# Side-chain changes at a nanobody interface with a DUF4783 domain-containing protein

The surface covered by the binder, a 120-residue nanobody, was a set of β-strands and adjoining loops on a DUF4783 domain-containing protein from Marinilabiliaceae. It combined aliphatic and aromatic side chains with several charged ones, mostly basic. All structures and binding outcomes described here were computed, and none was measured.

Target sequence: MNIQRSTSISGKIVVALFLMLSTAGHAQFPSAIVQATNAADADELSKYFNSKIELVLPEKTGVCSDAQAKLVLNEFFKKNPVTSFRVIHQGIRESSSFAIGKYQSGSTNYRFYFLTKNKDSKTYIHQLRIERQDD

Starting nanobody: EVQLLESGGGEVQPGGSLRLSCAASGFLSKNSVLSWYRQAPGKQREWVSVIFDEDYRAYAESVKGRFTISRDNAKNTLYLQMSSLRAEDTAVYYCARLIRSKDDSDKVSWGQGTLVTVKP

Predicted structure:
Amino acid sequence: MNIQRSTSISGKIVVALFLMLSTAGHAQFPSAIVQATNAADADELSKYFNSKIELVLPEKTGVCSDAQAKLVLNEFFKKNPVTSFRVIHQGIRESSSFAIGKYQSGSTNYRFYFLTKNKDSKTYIHQLRIERQDD
Amino acid sequence: EVQLLESGGGEVQPGGSLRLSCAASGFLSKNSVLSWYRQAPGKQREWVSVIFDEDYRAYAESVKGRFTISRDNAKNTLYLQMSSLRAEDTAVYYCARLIRSKDDSDKVSWGQGTLVTVKP
Repeated sequence: MNIQRSTSISGKIVVALFLMLSTAGHAQFPSAIVQATNAADADELSKYFNSKIELVLPEKTGVCSDAQAKLVLNEFFKKNPVTSFRVIHQGIRESSSFAIGKYQSGSTNYRFYFLTKNKDSKTYIHQLRIERQDD
Repeated sequence: EVQLLESGGGEVQPGGSLRLSCAASGFLSKNSVLSWYRQAPGKQREWVSVIFDEDYRAYAESVKGRFTISRDNAKNTLYLQMSSLRAEDTAVYYCARLIRSKDDSDKVSWGQGTLVTVKP
């Protein structure tokens, strides 16, 4: 039977894999924004709002302060408790990006549209649109 | 299978204009999200513009004011009107469509691309 213990010291392979993944890694849509949305946590999500944010919901459209947008979004989450949320399409660039996510609340589906801009290596949400999807 | 076919690329001088088209197989519903991306040689593909509906469009900062995205749902066609073209706009331009499938698995479809060359 072969000696299997020499193959178990394959930490070099794991290290090489991590290094390749690190060098191939690029800016992704921030996981903190995805996690806050998946938790339906308007307080946490609002930490990423730009000071003026364009908010487009079925019941409200307009440019809001970050504090106003937080209140409106909290009401949306209360009326539409999250079942799941995931990003389904994105375009990531150094200065500005968009992401589209699927937000499920029971049997009702919504699309969340994020338009973000980067400033000083931080991502800020400039537009958030929520649109109900057909069954 | 959803097919997207870009056209309208070509060679142009700096400051010139081109209009790109993306013909989609099948019907474009209002829930279809349409976008343009581009990829220059040796660079990563980057988004250029996205249109959600007639009243909601977004542009990458580098093209804002020079490019206009539009859609004609009757013709199942997405457009990108490009003006004031610069050498850095040279790239293969791709259209993309986010569609909702009936089995709840949203998908993104990509075209094969059309080349835009802005000669110095």

Residues were numbered sequentially along each chain, without an antibody numbering scheme. In the starting model, binder CDR1 met target I100 and R111, CDR2 covered target F98, Y113, L115 and R129, and CDR3 lay over target I88, H89 and K102. The framework also took part, with binder Y37 against target H89 and binder E46 and W47 against target R93. Each variant was built on the best design so far, the current lead, which was initially the starting nanobody.

## 1. V33W and F52V

The prediction for V33W in CDR1 with F52V in CDR2 was that binding went down. Both original residues had rested against target I100, and binder F52 also against target Y113. The variant could not be placed reliably, so its contacts were unknown. Crowding by tryptophan and loss of the phenyl ring were both plausible causes.

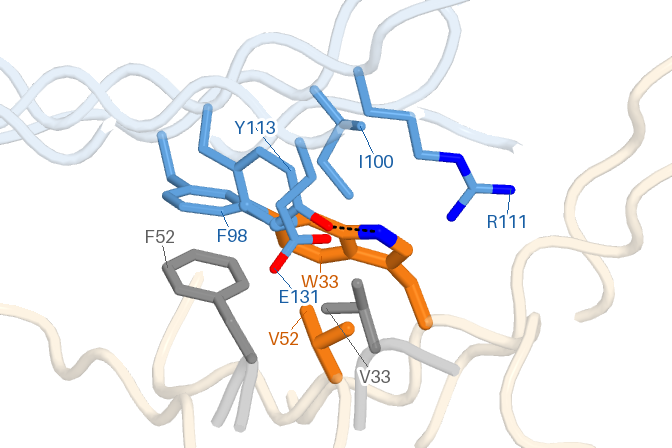
V33W and F52V near target F98, I100, R111 and Y113, with old side chains gray, new ones orange and target residues blue. Dashes in these pictures mark polar contacts in a single prediction; the text goes by what most predictions agree on, which may be fewer bonds.

## 2. V33W and R100T

Judged against the current lead, V33W with the CDR3 change R100T diminished predicted binding. Binder R100 had lain along target Q133 and D134, hydrogen-bonding to the backbone of the latter, which threonine was probably too short to reach. No dependable pose emerged. The recurrence of V33W suggested limited room beside target I100, although neither variant isolated that change.

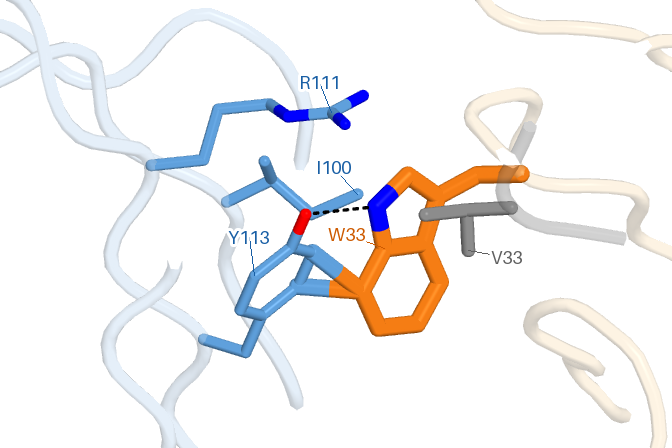
V33W with target I100, R111 and Y113.

## 3. L98Y

The calculation placed L98Y, in CDR3, level with the current lead. Tyrosine kept the leucine's contacts with target I88, H89 and I100 but lost target R111. The pose shifted: binder R100 gained a salt bridge to target E131 while approaching the like charge of target R129, and binder F52 left target I100. Gains and losses appeared to cancel, and leucine was retained.

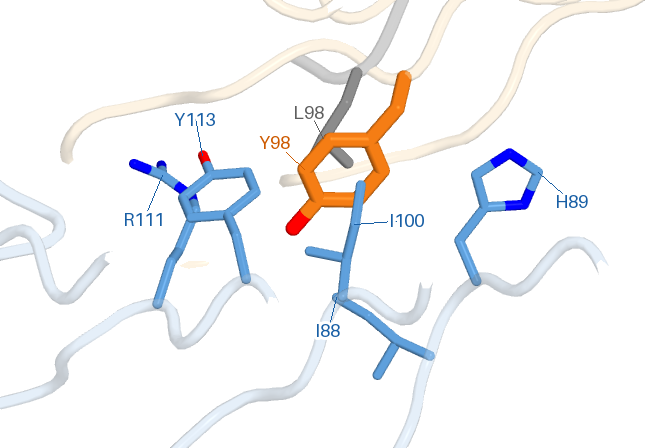
L98Y among target I88, H89, I100 and R111.

## 4. V33T and Y56I

When V33T and the CDR2 change Y56I were introduced, the computed verdict was impaired binding. Binder Y56 had contacted target Q127 and R129, with a hydrogen bond to Q127 that an isoleucine side chain could not supply. Threonine added a hydroxyl where binder V33 had met the nonpolar target I100. Either could have mattered, and the variant's pose remained uncertain.

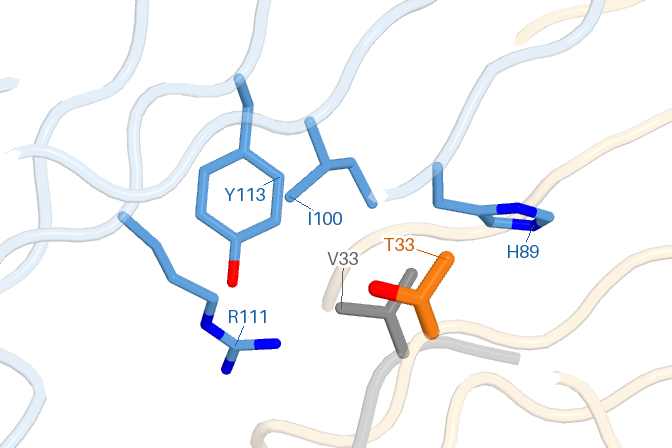
V33T near target H89, I100, R111 and Y113.

## 5. F52L and D104E

With F52L and the CDR3 change D104E, modelled binding came out about equal to that of the current lead. Binder L52 stayed on target Y113 and exchanged target I100 for R129. Binder D104 had formed a salt bridge to target K102 and a hydrogen bond to target Q104, whereas glutamate only grazed target R86. New hydrogen bonds, from binder Y37 to target H89 and binder R100 to the target Q133 backbone, may have compensated. The pair was not adopted.

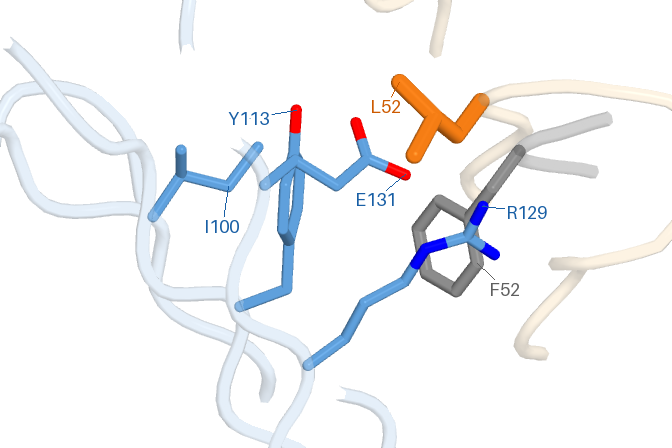
F52L with target I100, Y113, R129 and E131.

## 6. R100L

For R100L, the prediction was that binding stayed flat. Leucine gave up the arginine's hydrogen bond to the target D134 backbone and settled against target I88, R111 and Q133. Elsewhere in CDR3, the backbone gained hydrogen bonds to target K102, and binder D106 paired with target R86. Nonpolar packing and these new bonds apparently made up for the arginine, and the current lead stood.

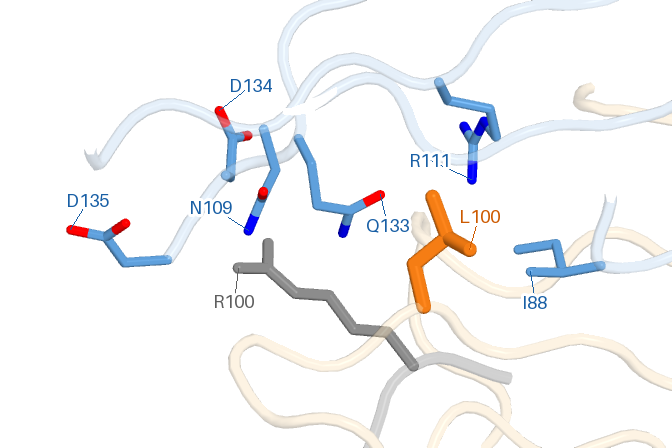
R100L beside target I88, R111, Q133 and D134.

## 7. V50Y

Relative to the current lead, V50Y in CDR2 conferred weaker predicted binding. Binder V50 had sat against target F98, a ring also contacted by binder W47. With tyrosine, no trustworthy pose was obtained. The loss belonged to this single change, perhaps because a large, hydroxyl-bearing ring did not fit a space suited to valine.

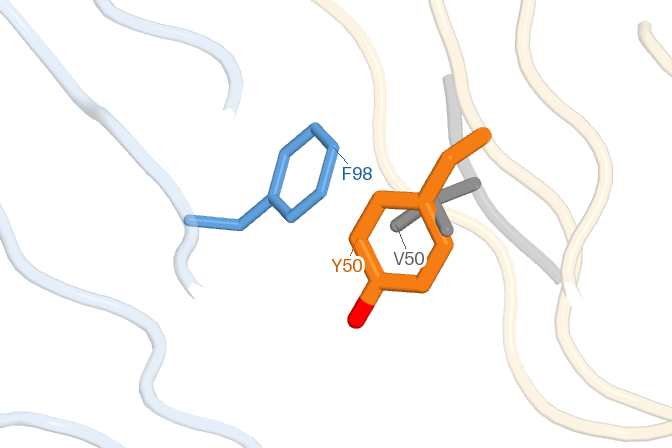
V50Y beside target F98.

## 8. R100W and V108S

Modelling ranked R100W with V108S, both in CDR3, alongside the current lead. Tryptophan left target D134 and spread across target I88, K102, R111 and Q133. Serine replaced the valine's packing against target H89 with a hydrogen bond, and binder K102 gained a salt bridge to target D135. A benefit from one change could have masked a cost from the other. The variant was set aside.

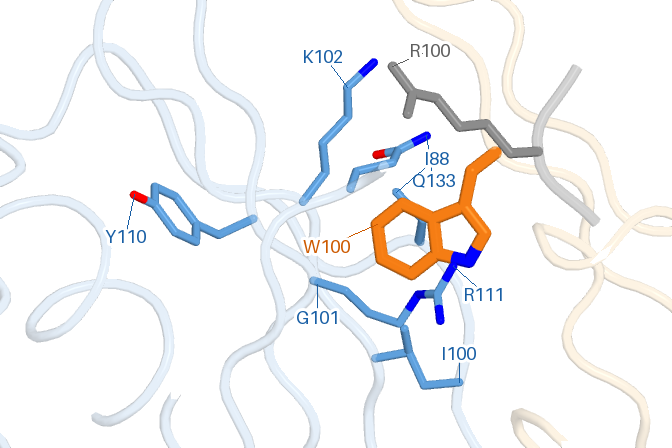
R100W among target I88, K102, R111 and Q133.

## 9. V50L and D53M

Introducing V50L and D53M into CDR2 impaired computed binding. Methionine removed the charge through which binder D53 had paired with target R129, although it also removed a like charge near target E131. Leucine enlarged the side chain facing target F98. Without a reliable pose, the lost salt bridge and possible crowding could not be told apart.

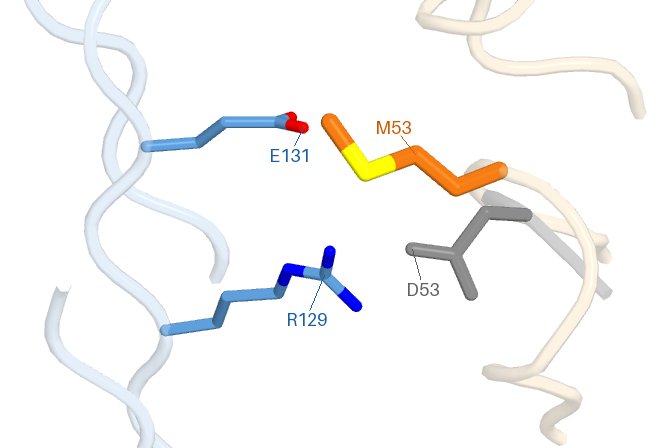
D53M near target R129 and E131, with the variant laid onto the earlier design's pose.

## 10. R100W and K102R

With R100W and K102R in CDR3, predicted binding came out stronger than for the current lead. Tryptophan again covered target I88, K102, R111 and Q133, its broad ring being chemically suited to both isoleucine and long basic side chains. Binder K102 had made no steady contact, and arginine only brushed target K102, N109 and Q133. Binder D104 and D106 gained salt bridges to target R86, and the binder S101 backbone bonded to target K102. Neither change was isolated, and both were carried forward.

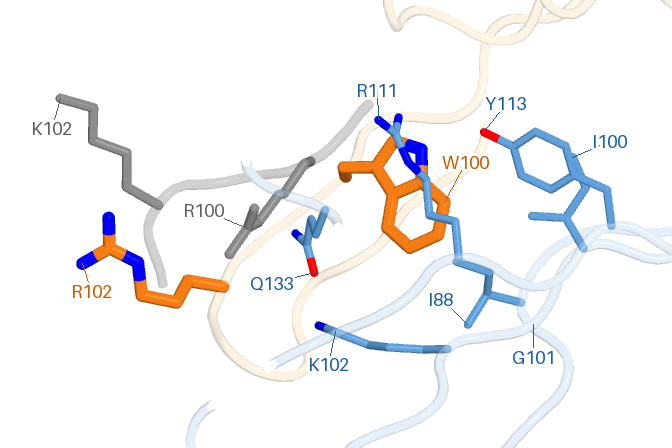
Binder changes R100W and K102R with target I88, I100, K102, R111 and Q133.

## 11. D103V and D106M

The prediction for D103V with D106M, both in CDR3, was that binding fell sharply. Binder D103 had lacked a steady partner, whereas binder D106 had formed salt bridges with target R86 and K102 and touched target I88. The variant had no well-defined pose. Losing the carboxylate between two basic residues was the likelier cause, though valine might also have disturbed the loop.

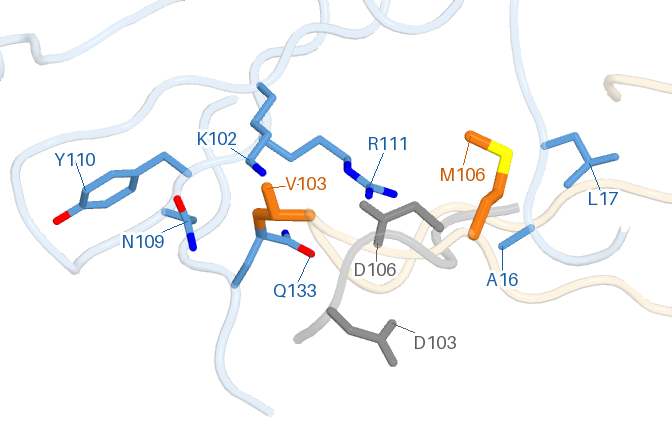
D106M and D103V with target K102, N109, R111 and Q133.

## 12. F52V and L98N

Compared with the current lead, F52V with L98N greatly diminished modelled binding. Binder F52 had covered target I100 and Y113, and binder L98 had covered target I88, H89 and I100. No convincing pose was found. Shrinking one side chain and making the other polar probably undermined the hydrophobic packing around target I100.

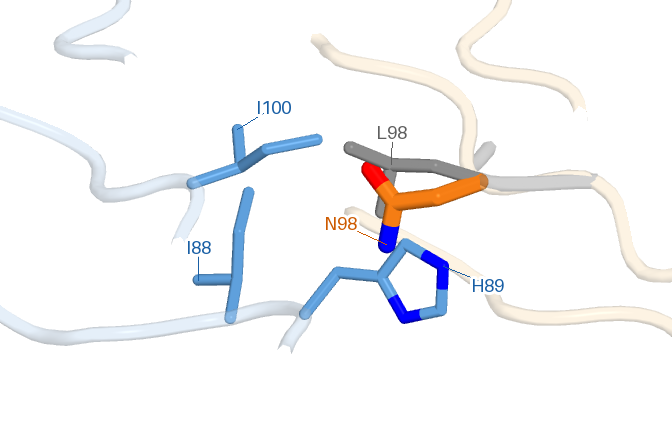
L98N near target I88, H89 and I100, with the variant superposed on the earlier design's pose.

## 13. Y59I

The calculation placed Y59I, in CDR2, above the current lead. Tyrosine had only skimmed target S96, and isoleucine made no steady contact, so direct contacts did not explain the gain. The effect may have been indirect: binder Y37 gained a hydrogen bond to target H89, and binder W47 reached target I92 and bonded to the target S96 backbone, while binder N31 lost its backbone bond to target R111. The change was kept.

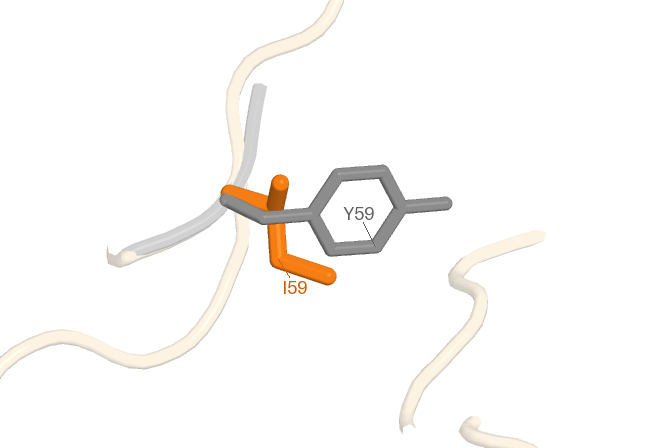
Y59I, with the old binder laid onto the new pose and no target residue close enough to be drawn.

## 14. L98G and W100S

When L98G and W100S were introduced into CDR3, the computed verdict was severe impairment. Binder L98 had rested on target I88, H89 and I100, while binder W100 by then spanned target I88, I100, G101, K102, R111 and Y113. The variant could not be positioned with confidence. Glycine and serine offered little nonpolar surface to replace this packing, and glycine may also have loosened the loop.

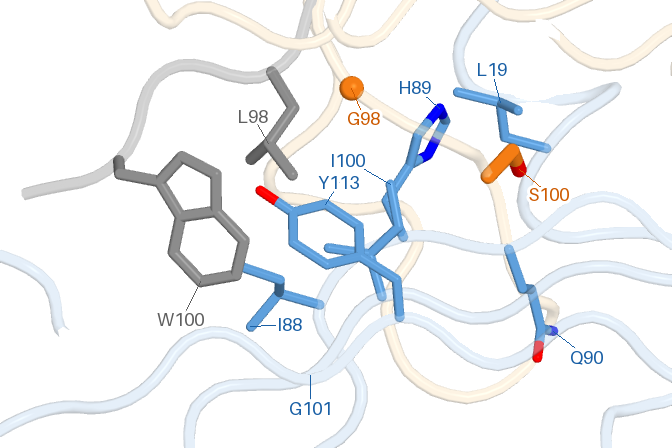
W100S and L98G near target I88, H89, I100 and Y113, with the variant laid onto the earlier design's pose.

## 15. F52Y and Y56Q

With F52Y and Y56Q in CDR2, predicted binding came out weaker than for the current lead. Binder Y52 retained target Y113 but lost target F98 and I100. Binder Q56 retained target R129 but lost the packing with target Y113 and the hydrogen bond to target Q127. Binder L98 and W100 also shed contacts, suggesting that the more polar pair seated the nanobody less closely on the strands.

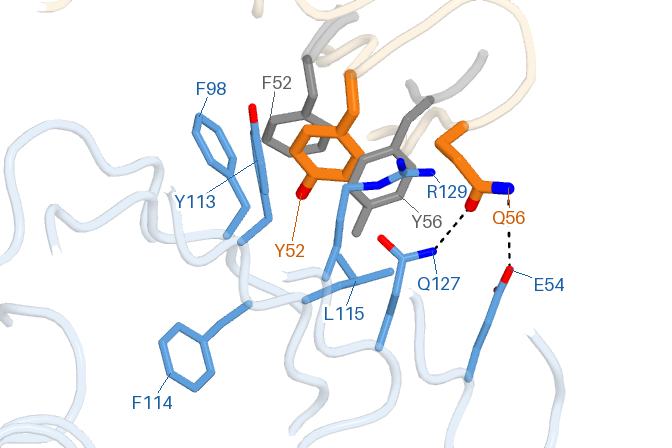
F52Y and Y56Q with target F98, Y113, Q127 and R129.

## 16. F52L and D103S

For F52L in CDR2 with D103S in CDR3, the prediction was that binding went up. Leucine kept target Y113 while releasing target F98 and I100. Binder S103 made a backbone hydrogen bond to target K102, where aspartate had had no steady contact. Binder Y56 gained target L115 and a bond to the target F114 backbone, and the binder D55 backbone bonded to target Q127, although some framework contacts were lost.

F52L had left predicted binding unchanged when paired with D104E in an earlier lead, so the gain could have reflected serine, the combination or the altered background. Both changes were carried forward.

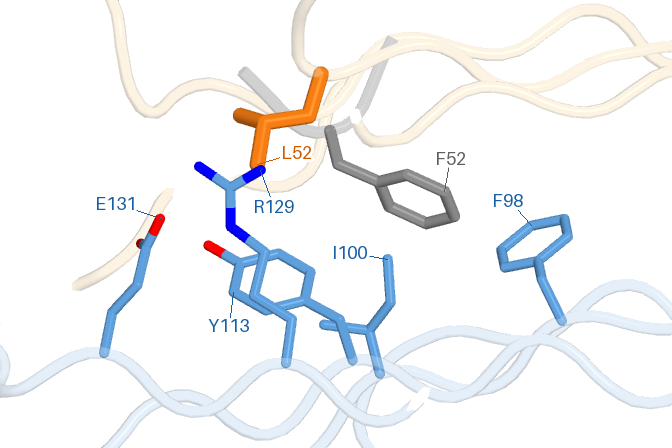
F52L with target F98, I100, Y113 and R129.

## 17. V108S

Judged against the current lead, V108S alone conferred much weaker predicted binding. As in variant 8, packing against target H89 gave way to a hydrogen bond, and here no other contact changed. The bond was probably a poor substitute for nonpolar cover, since serine and histidine could also bond to water. Such a cost might have hidden a benefit of R100W in variant 8, although the backgrounds differed.

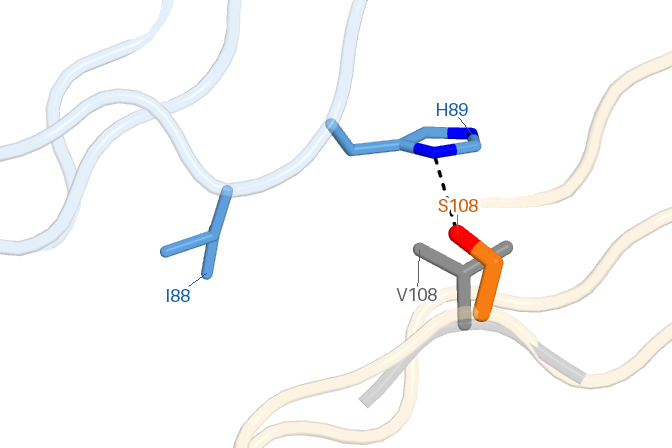
V108S beside target I88 and H89.

## 18. Y56I and D106Y

Modelling ranked Y56I with D106Y far below the current lead. Binder I56 touched target Y113 and R129 but lacked the tyrosine's contacts with target F114 and L115, including the hydrogen bond. Binder Y106 stayed against target I88 but lost the salt bridges to target R86 and K102. Packing alone apparently could not replace these polar interactions, although the share of each change was unresolved.

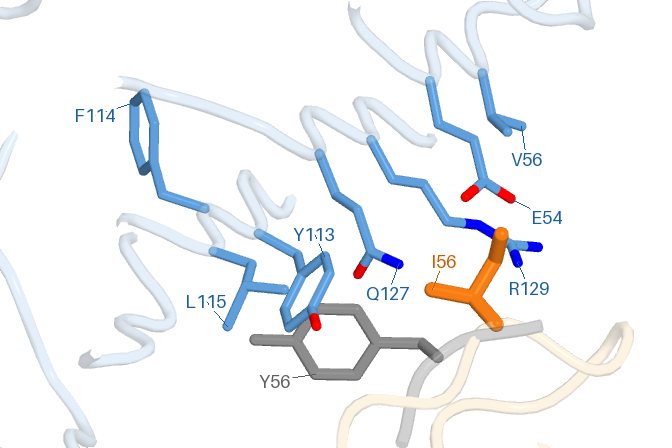
Y56I with target Y113, F114, L115 and R129.

## The final design and the preferences of the target

The best design was variant 16, which carried F52L, Y59I, R100W, K102R and D103S. Its interface was modelled with confidence, and its predicted binding was far better than that of the starting nanobody.

Final sequence: EVQLLESGGGEVQPGGSLRLSCAASGFLSKNSVLSWYRQAPGKQREWVSVILDEDYRAIAESVKGRFTISRDNAKNTLYLQMSSLRAEDTAVYYCARLIWSRSDSDKVSWGQGTLVTVKP

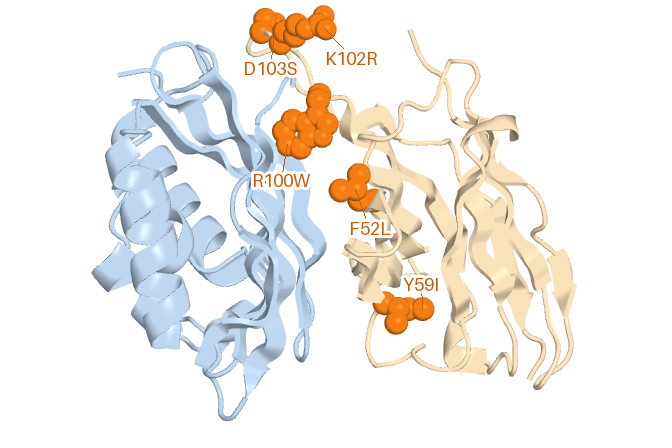
The whole final complex, with the target pale blue, the binder pale orange and the side chains that differ from the start as orange spheres.

The predictions favored hydrophobic cover over target I88, H89 and I100, supplied by binder V33, L98, W100 and V108, with the tryptophan extending to target K102, R111 and Y113. Tyrosine was tolerated at binder position 98. In CDR2, they favored a compact V50 against target F98, leucine or phenylalanine at position 52 against target Y113, and Y56 for combined packing and hydrogen bonding. Binder I59 helped without a steady contact, whereas R102 and S103, each adopted within a pair, bonded through their backbones.

Around this packing, the favored designs met basic target residues with acids: binder D106 with target R86 and K102, and binder D53 with target R129. Binder E46 likewise paired with target R93, but it was never varied, nor were the framework contacts Y37 and W47.

The clearest changes to avoid were tyrosine at binder position 50 and serine at 108, each of which lowered predicted binding alone. On the less specific evidence of paired changes, the predictions also disfavored a bulky or polar residue at 33, valine or tyrosine at 52, replacement of Y56, small or short polar residues at 98 and 100, and loss of the negative charge at 53 or 106.